# Reading the interface between a nanobody and a Sulfolobaceae dehydrogenase

The starting design is a 126-residue nanobody that sits against a largely helical surface of a dehydrogenase from Sulfolobaceae. Every structure here is modelled, and each effect on binding comes from a calculation rather than an experiment.

The target sequence, which may be one domain of the protein: MSSNLDPVQIAKMPFTERNDAIMHAFNLLLNLDDKSKLEAFKGLLTALGTKAKDEEYINWCDSTLRVLSMYPDDVIKAVLSLRMKAVSELPKELQEKDQKMVTQVLNGLDPSIKEKILKEMKS

The starting nanobody: EVQLVESGGGLVQAGGSLRLFCAASGFTVNSGFMAWLRQAPGKRREWVADIFRGGRIDYADSVKDRFTISRDNAKNTVSLQMNSLKPEDTAIYFCARLAVEEDEDDPDVVVLNYYWGQGTQVTVSS

Modelled complex:
Amino acid sequence: MSSNLDPVQIAKMPFTERNDAIMHAFNLLLNLDDKSKLEAFKGLLTALGTKAKDEEYINWCDSTLRVLSMYPDDVIKAVLSLRMKAVSELPKELQEKDQKMVTQVLNGLDPSIKEKILKEMKS
Amino acid sequence: EVQLVESGGGLVQAGGSLRLFCAASGFTVNSGFMAWLRQAPGKRREWVADIFRGGRIDYADSVKDRFTISRDNAKNTVSLQMNSLKPEDTAIYFCARLAVEEDEDDPDVVVLNYYWGQGTQVTVSS
């Protein structure tokens, strides 16, 4: 497990490399218990919100939603639910940044990916 | 027009109980993610409890077995029953909703919105 997982470094990668890195990170993340997943999400979002440029944050979110959309619906819902809980614990400034960034990402997603993600966010 | 208004806070002695209420308007409380959070002086905001649309409920370890979140769809409220209160429960308690909504002018555009109430102070004296 000695992976060199730095979300800001990954967010700076070109599209294909970034998506591959995020897919590997998801495989690691999904093996954690729910409390550990929550802390991992909080750590990742804090790093992005304090250290990444807006474009890099947007690229991270776009790639994570694309990778997530490849999973079964119940996995999508569970991950989005844990992400929502993580955001609720962030400082207000980081919540506001996440709100702004995710709104942009949702409106820029490929239509089929957007539909899958919104279905599970709205439920 | 979306509003969350907390009430029920106050001063209580350790071991006592309080019930907080969150009155919602502009949406229905069973239509999405609702949560209670708290912030003690000098501390970061802490998630306390939540209830999802489908009824799944989760609690922070620090309040499990003492606090109960519930939802009253008829009154459009979410409440937090707090029993066996401790001085460390002293905080401003906030009701929150996280929602993805359609833009008013263009239904193909969505907006992620966080809604918070003004908070209600709970003070637990020793």
């Amino acid at each position: 497990m000695s992976s060199n997982l730095d979300p800001v470094q990954i967010a700076k990668m070109p599209f294909t490399e970034r998506n591959d890195a995020i897919m590997h990170a998801f495989n690691l993340l999904l093996n954690l218990d729910d409390k550990s997943k929550l802390e991992a999400f909080k750590g990742l979002l804090t790093a992005l919100g304090t250290k990444a440029k807006d474009e890099e944050y947007i690229n991270w979110c776009d790639s994570t939603l694309r990778v997530l959309s490849m999973y079964p619906d119940d996995v999508i819902k569970a991950v989005l639910s844990l992400r929502m809980k993580a955001v609720s614990e962030l400082p207000k400034e980081l919540q506001e940044k996440d709100q702004k960034m995710v709104t942009q990402v949702l409106n820029g997603l490929d239509p089929s990916i957007k539909e899958k993600i919104l279905k599970e966010m709205k439920s | 027009e979306v509003q969350l208004v907390e009430s029920g806070g106050g001063l209580v002695q350790a071991g006592g109980s309080l019930r907080l209420f969150c009155a919602a308007s502009g949406f229905t409380v069973n239509s999405g993610f609702m949560a209670w959070l708290r912030q003690a002086p000098g501390k970061r905001r802490e998630w306390v409890a939540d209830i999802f649309r489908g009824g799944r409920i989760d609690y922070a370890d620090s309040v499990k077995d003492r606090f109960t979140i519930s939802r009253d769809n008829a009154k459009n409220t979410v409440s937090l029953q707090m029993n066996s209160l401790k001085p460390e429960d002293t905080a401003i308690y906030f009701c929150a909703r996280l929602a993805v909504e359609e833009d008013e002018d263009d239904p193909d555009v969505v907006v992620l919105n966080y809604y918070w109430g003004q908070g209600t102070q709970v003070t637990v004296s020793s």

Residues are numbered sequentially along each chain, not by an antibody scheme. The binder's CDR3 loop lays L98, V100, V110, L112 and Y114 across a surface that includes target M84, V87, V102, L106 and M121. From CDR1, F33 also meets target M84, while D58 in CDR2 pairs with target K85. Framework residues L37, R45, W47 and W116 extend the interface around target S88, E89, L90 and Q95.

## Trial 1: L112Y

Replacing L112 in CDR3 with tyrosine is predicted to be severely damaging. The leucine rests against target V102, and its backbone hydrogen bonds to target Q99 and T103. With tyrosine, the model finds no reliable placement for the binder. The ring may be too bulky for a spot where the backbone runs so close to the target. The start remains the running best.

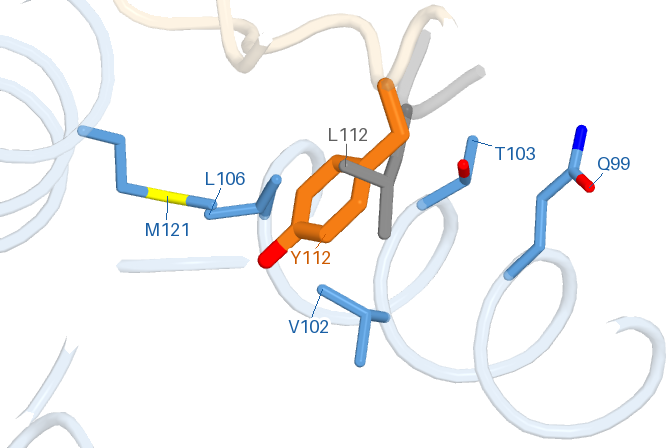
L112Y is overlaid on the earlier pose near target Q99, V102 and T103, with the old side chain gray, the new one orange and target residues blue. The close-ups each come from a single predicted structure, whose polar contacts are dashed; the text counts only contacts that most of the models share.

## Trial 2: D58R

With D58R in CDR2, predicted affinity decreases. Aspartate forms a salt bridge with target K85, whereas arginine would bring a positive charge up to that lysine. Repulsion is a plausible cause, although the variant's pose is too uncertain to show it. D58 stays.

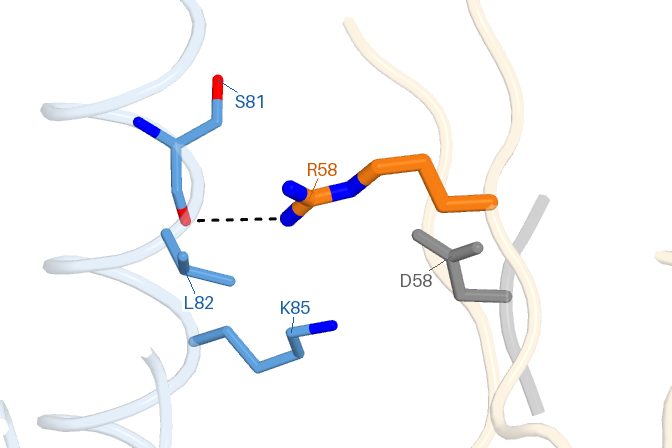
D58R is shown beside target S81, L82 and K85.

## Trial 3: F52N

The CDR2 replacement F52N is predicted to be advantageous. Phenylalanine lies against target S81, while the smaller asparagine only grazes target K77 and S123. Elsewhere, binder W116 gains contact with target K92, and binder R53 loses contact with target S123. These shifts do not clearly explain the gain, though a polar side chain may suit these polar surroundings better than a ring. F52N enters the running best.

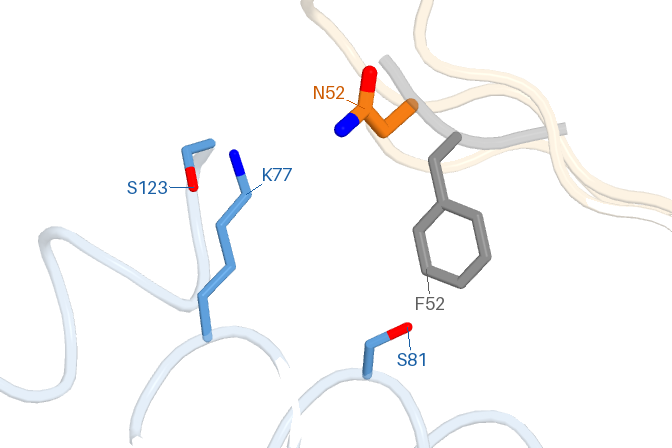
F52N is shown with target K77, S81 and S123.

## Trial 4: Y114N

The variant carrying Y114N in CDR3 is predicted to bind far worse. Tyrosine lies across target V87, Q95 and Q99 and hydrogen bonds to target D98. Asparagine can form hydrogen bonds too, but it probably lacks the reach and broad surface needed here. No dependable complex emerges, and Y114 is kept.

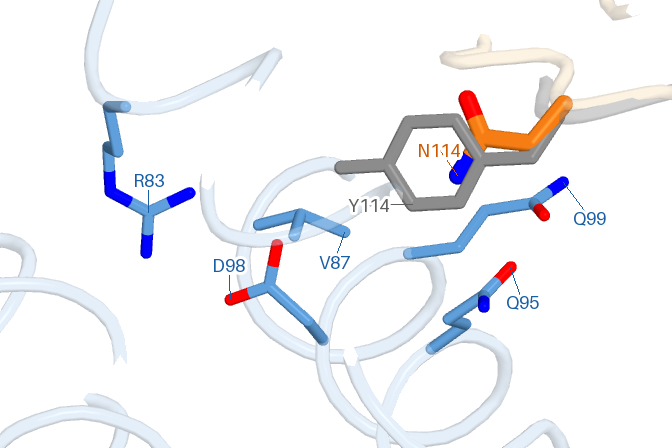
Y114N appears among target V87, Q95, D98 and Q99.

## Trial 5: L98M

Predicted affinity increases when L98 in CDR3 becomes methionine. Leucine contacts target M84, and methionine keeps that contact while also reaching target S88. Its flexible, unbranched chain may settle more easily against the helix, though the added contact need not be the cause. The running best now carries F52N and L98M.

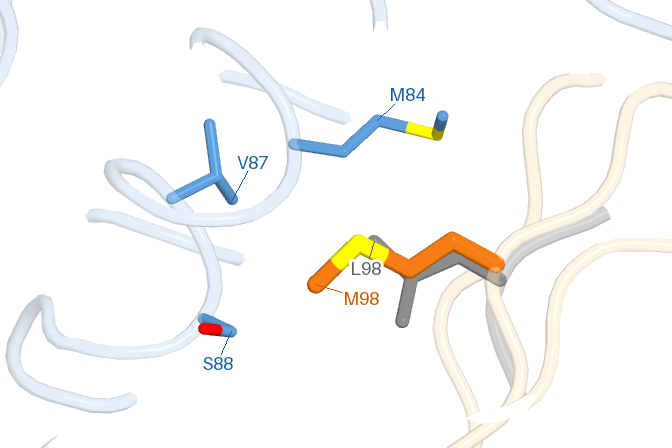
L98M is shown against target M84, V87 and S88.

## Trial 6: Y114H

Y114H makes the nanobody less likely to bind, by the model. Histidine retains an aromatic ring, but it only brushes target V87, Q95 and Q99, and the hydrogen bond to target D98 is gone. This suggests that a ring alone is insufficient and that tyrosine's length matters. The replacement is dropped.

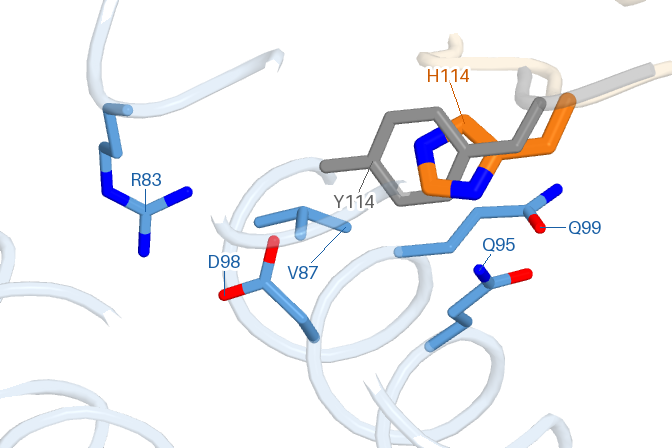
Y114H is shown with target V87, Q95, D98 and Q99.

## Trial 7: N113S

N113S in CDR3 is predicted to be tolerated, with little change either way. Asparagine hydrogen bonds to target Q99, which serine scarcely reaches, and binder M98 picks up contact with target V87. The changes may offset each other, or the bond may be worth little because water can satisfy the same groups. The running best keeps N113.

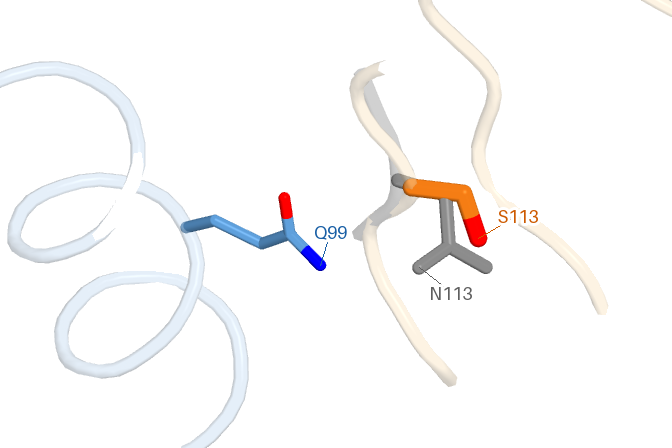
N113S is shown next to target Q99.

## Trial 8: V100G

Predicted affinity decreases sharply with V100G in CDR3. Valine makes a hydrophobic contact with target M121, and the glycine variant cannot be placed with confidence. Glycine removes the side chain and frees the backbone, so both lost packing and a looser loop could contribute. V100 is retained.

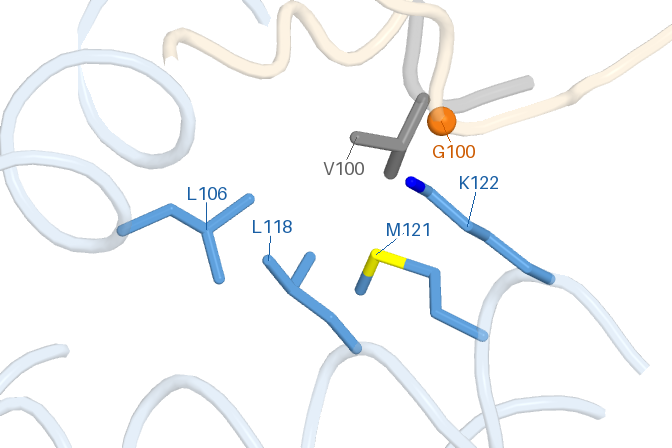
V100G appears near target L106, L118, M121 and K122.

## Trial 9: N52G and V100N

Together, N52G in CDR2 and V100N in CDR3 are predicted to be severely damaging. Beforehand, N52 has only glancing contact with target K77 and S123, while V100 sits against target M121. Afterward the pose is unreliable. A polar amide would be a poor partner for that methionine, but this trial cannot separate its effect from the glycine's. Neither replacement is kept.

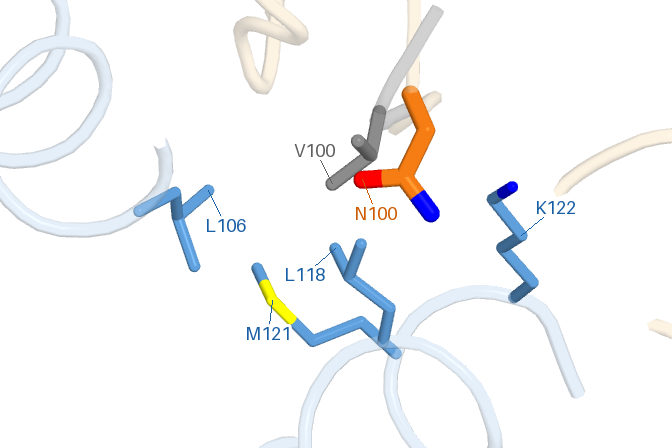
V100N is overlaid on the earlier pose near target L106, L118, M121 and K122.

## Trial 10: F33W and V111T

A variant combining F33W in CDR1 with V111T in CDR3 is predicted to bind better. Phenylalanine meets target M84, and the larger tryptophan spreads onto target K85 and S88 as well. Binder position 111 skims target T103 with either side chain.

Binder M98 gains packing with target V87, as does binder Y114 with target D98. Meanwhile, target Q99 loses its hydrogen bonds to binder N113 and the L112 backbone. The wider ring is a tempting explanation, but neither replacement is tested alone. Both join the running best.

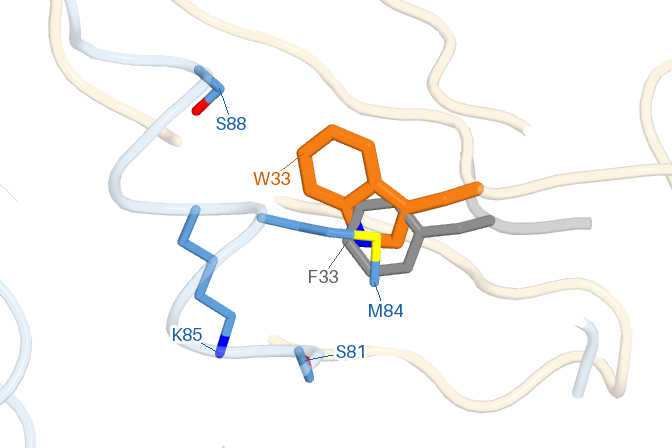
F33W is shown against target S81, M84, K85 and S88.

## Trial 11: Y114N

On the updated running best, Y114N is again predicted to be damaging, though less severely. Asparagine still rests on target Q99 but gives up tyrosine's hydrogen bonds and its packing with target V87, Q95 and D98. Binder V100 now reaches target L118, and binder L112 packs and hydrogen bonds with target Q99. These gains apparently cannot make up for the tyrosine, which stays.

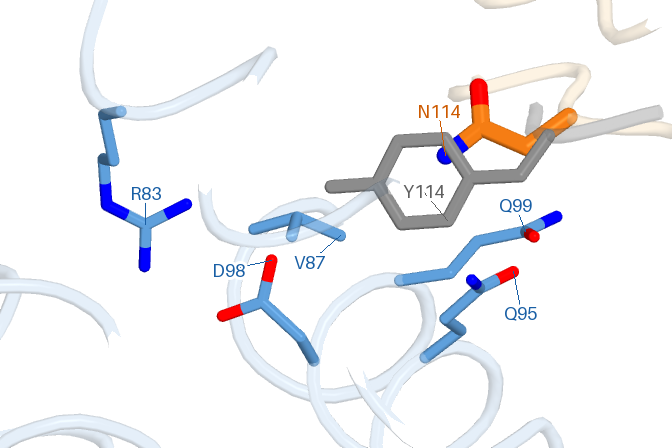
Y114N is drawn with target R83, V87, Q95, D98 and Q99.

## Trial 12: W33Y and R56Q

Predicted affinity holds about level with W33Y in CDR1 and R56Q in CDR2. Tyrosine keeps the contact with target M84 but leaves target K85 and S88. Glutamine hydrogen bonds to target K77, which the like-charged arginine hardly touches.

Binder D50 also gains a salt bridge with target K85, binder W116 meets target S88, and binder Y114 loses packing with target D98. Gains may balance losses, so the result does not establish that the two rings are equivalent. The running best is unchanged.

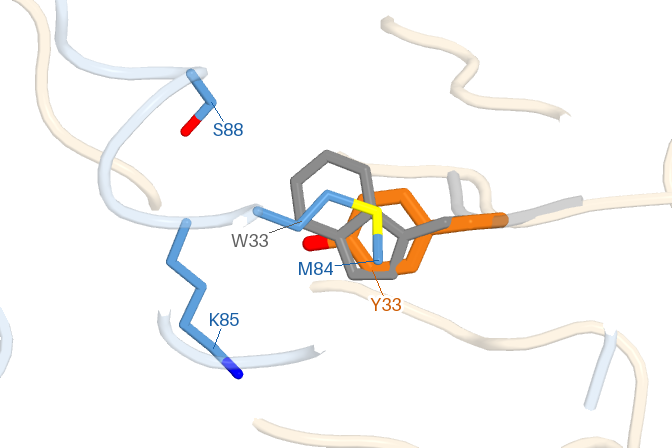
W33Y is shown beside target M84, K85 and S88.

## Trial 13: D58E and M98V

The pairing of D58E in CDR2 with M98V in CDR3 is predicted to be tolerated. Glutamate preserves the salt bridge with target K85, though not aspartate's packing against it. Valine holds on to target M84 but loses target V87 and S88. Either methionine's extra reach matters little in this setting, or glutamate compensates. With no clear gain, D58 and M98 remain.

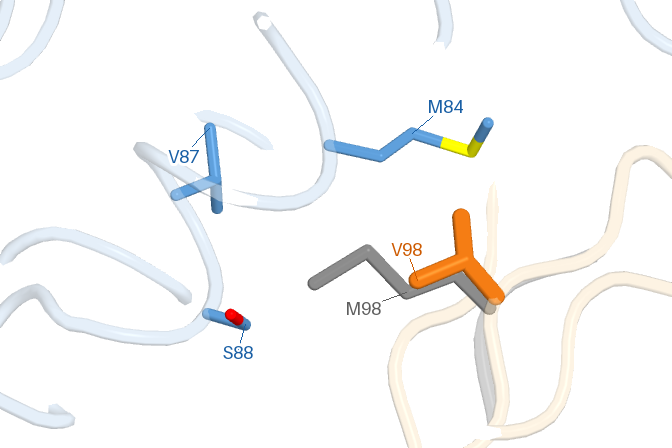
M98V appears with target M84, V87 and S88.

## Trial 14: T111Y

T111Y leaves the nanobody about as likely to bind, by the model. Threonine and tyrosine both make only marginal contact with target T103. The side chain probably points away from the interface, which would explain why a ring fits here but not at neighboring position 112. The running best keeps T111.

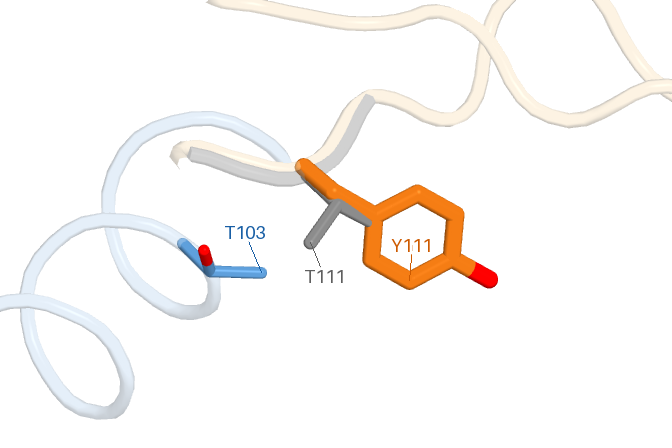
T111Y is shown near target T103.

## Trial 15: V100M and Y114L

With both V100M and Y114L in CDR3, the nanobody is predicted to bind far worse. The replacements alter the residues facing target M121 and the target patch of V87, Q95, D98 and Q99, and no trustworthy pose results. Leucine lacks tyrosine's ring and hydroxyl, and methionine may crowd the space that valine fills. Either could be responsible, and both are discarded.

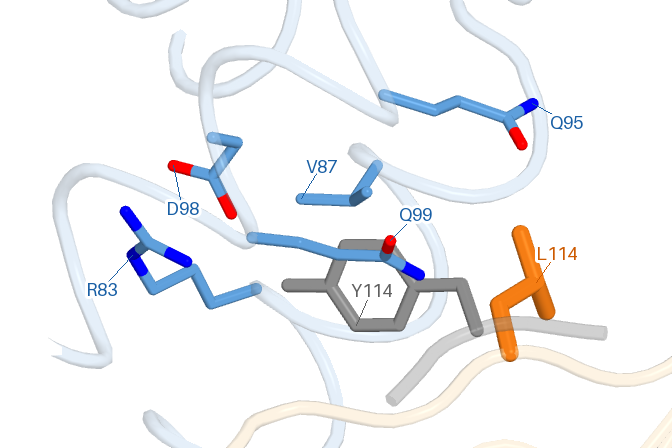
Y114L is shown among target V87, Q95, D98 and Q99.

## Trial 16: L112D

L112D in CDR3 brings a large decrease in predicted affinity. Leucine covers target V102 while its backbone bonds to target T103, whereas the aspartate variant has no well-defined placement. Burying a charge against valine would be costly. Taken with L112Y, this suggests a site suited to a nonpolar side chain of moderate size. L112 stays.

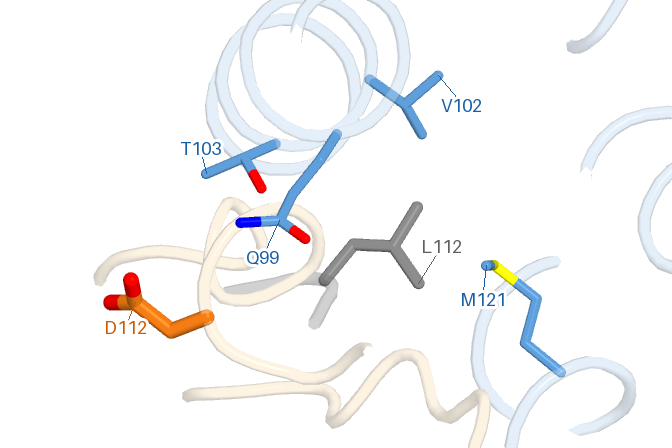
L112D is overlaid on the earlier pose near target Q99, V102, T103 and M121.

## The design with F33W, F52N, L98M and V111T

The best design overall comes from trial 10. It has a confidently modelled interface and is predicted to bind far better than the start.

Its sequence: EVQLVESGGGLVQAGGSLRLFCAASGFTVNSGWMAWLRQAPGKRREWVADINRGGRIDYADSVKDRFTISRDNAKNTVSLQMNSLKPEDTAIYFCARMAVEEDEDDPDVVTLNYYWGQGTQVTVSS

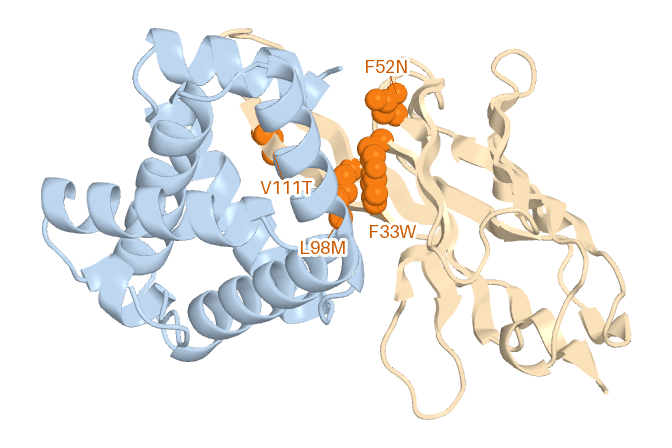
The final complex shows the target in pale blue, the binder in pale orange and the side chains that differ from the start as orange spheres.

## What this target wants from a binder

The predictions favor a CDR3 that fits closely against the target's helices. Binder V100 supplies a compact hydrophobic group for target M121, and L112 supplies a medium-sized one for target V102. Binder Y114 spans target V87, Q95 and Q99 while hydrogen bonding to target D98, and every variant lacking it fares worse.

Around target M84, the model favors an aromatic residue at binder position 33 and a hydrophobic one at 98. The best design uses tryptophan and methionine, although tyrosine and valine are each tolerated alongside another replacement. Target K85 is best met by an acidic residue at binder position 58. At binder position 52, asparagine is preferred to phenylalanine, while positions 111 and 113 appear permissive.

The predictions argue against a positive charge at binder position 58, glycine and possibly polar residues at 100, a bulky ring or negative charge at 112, and shorter side chains in place of Y114.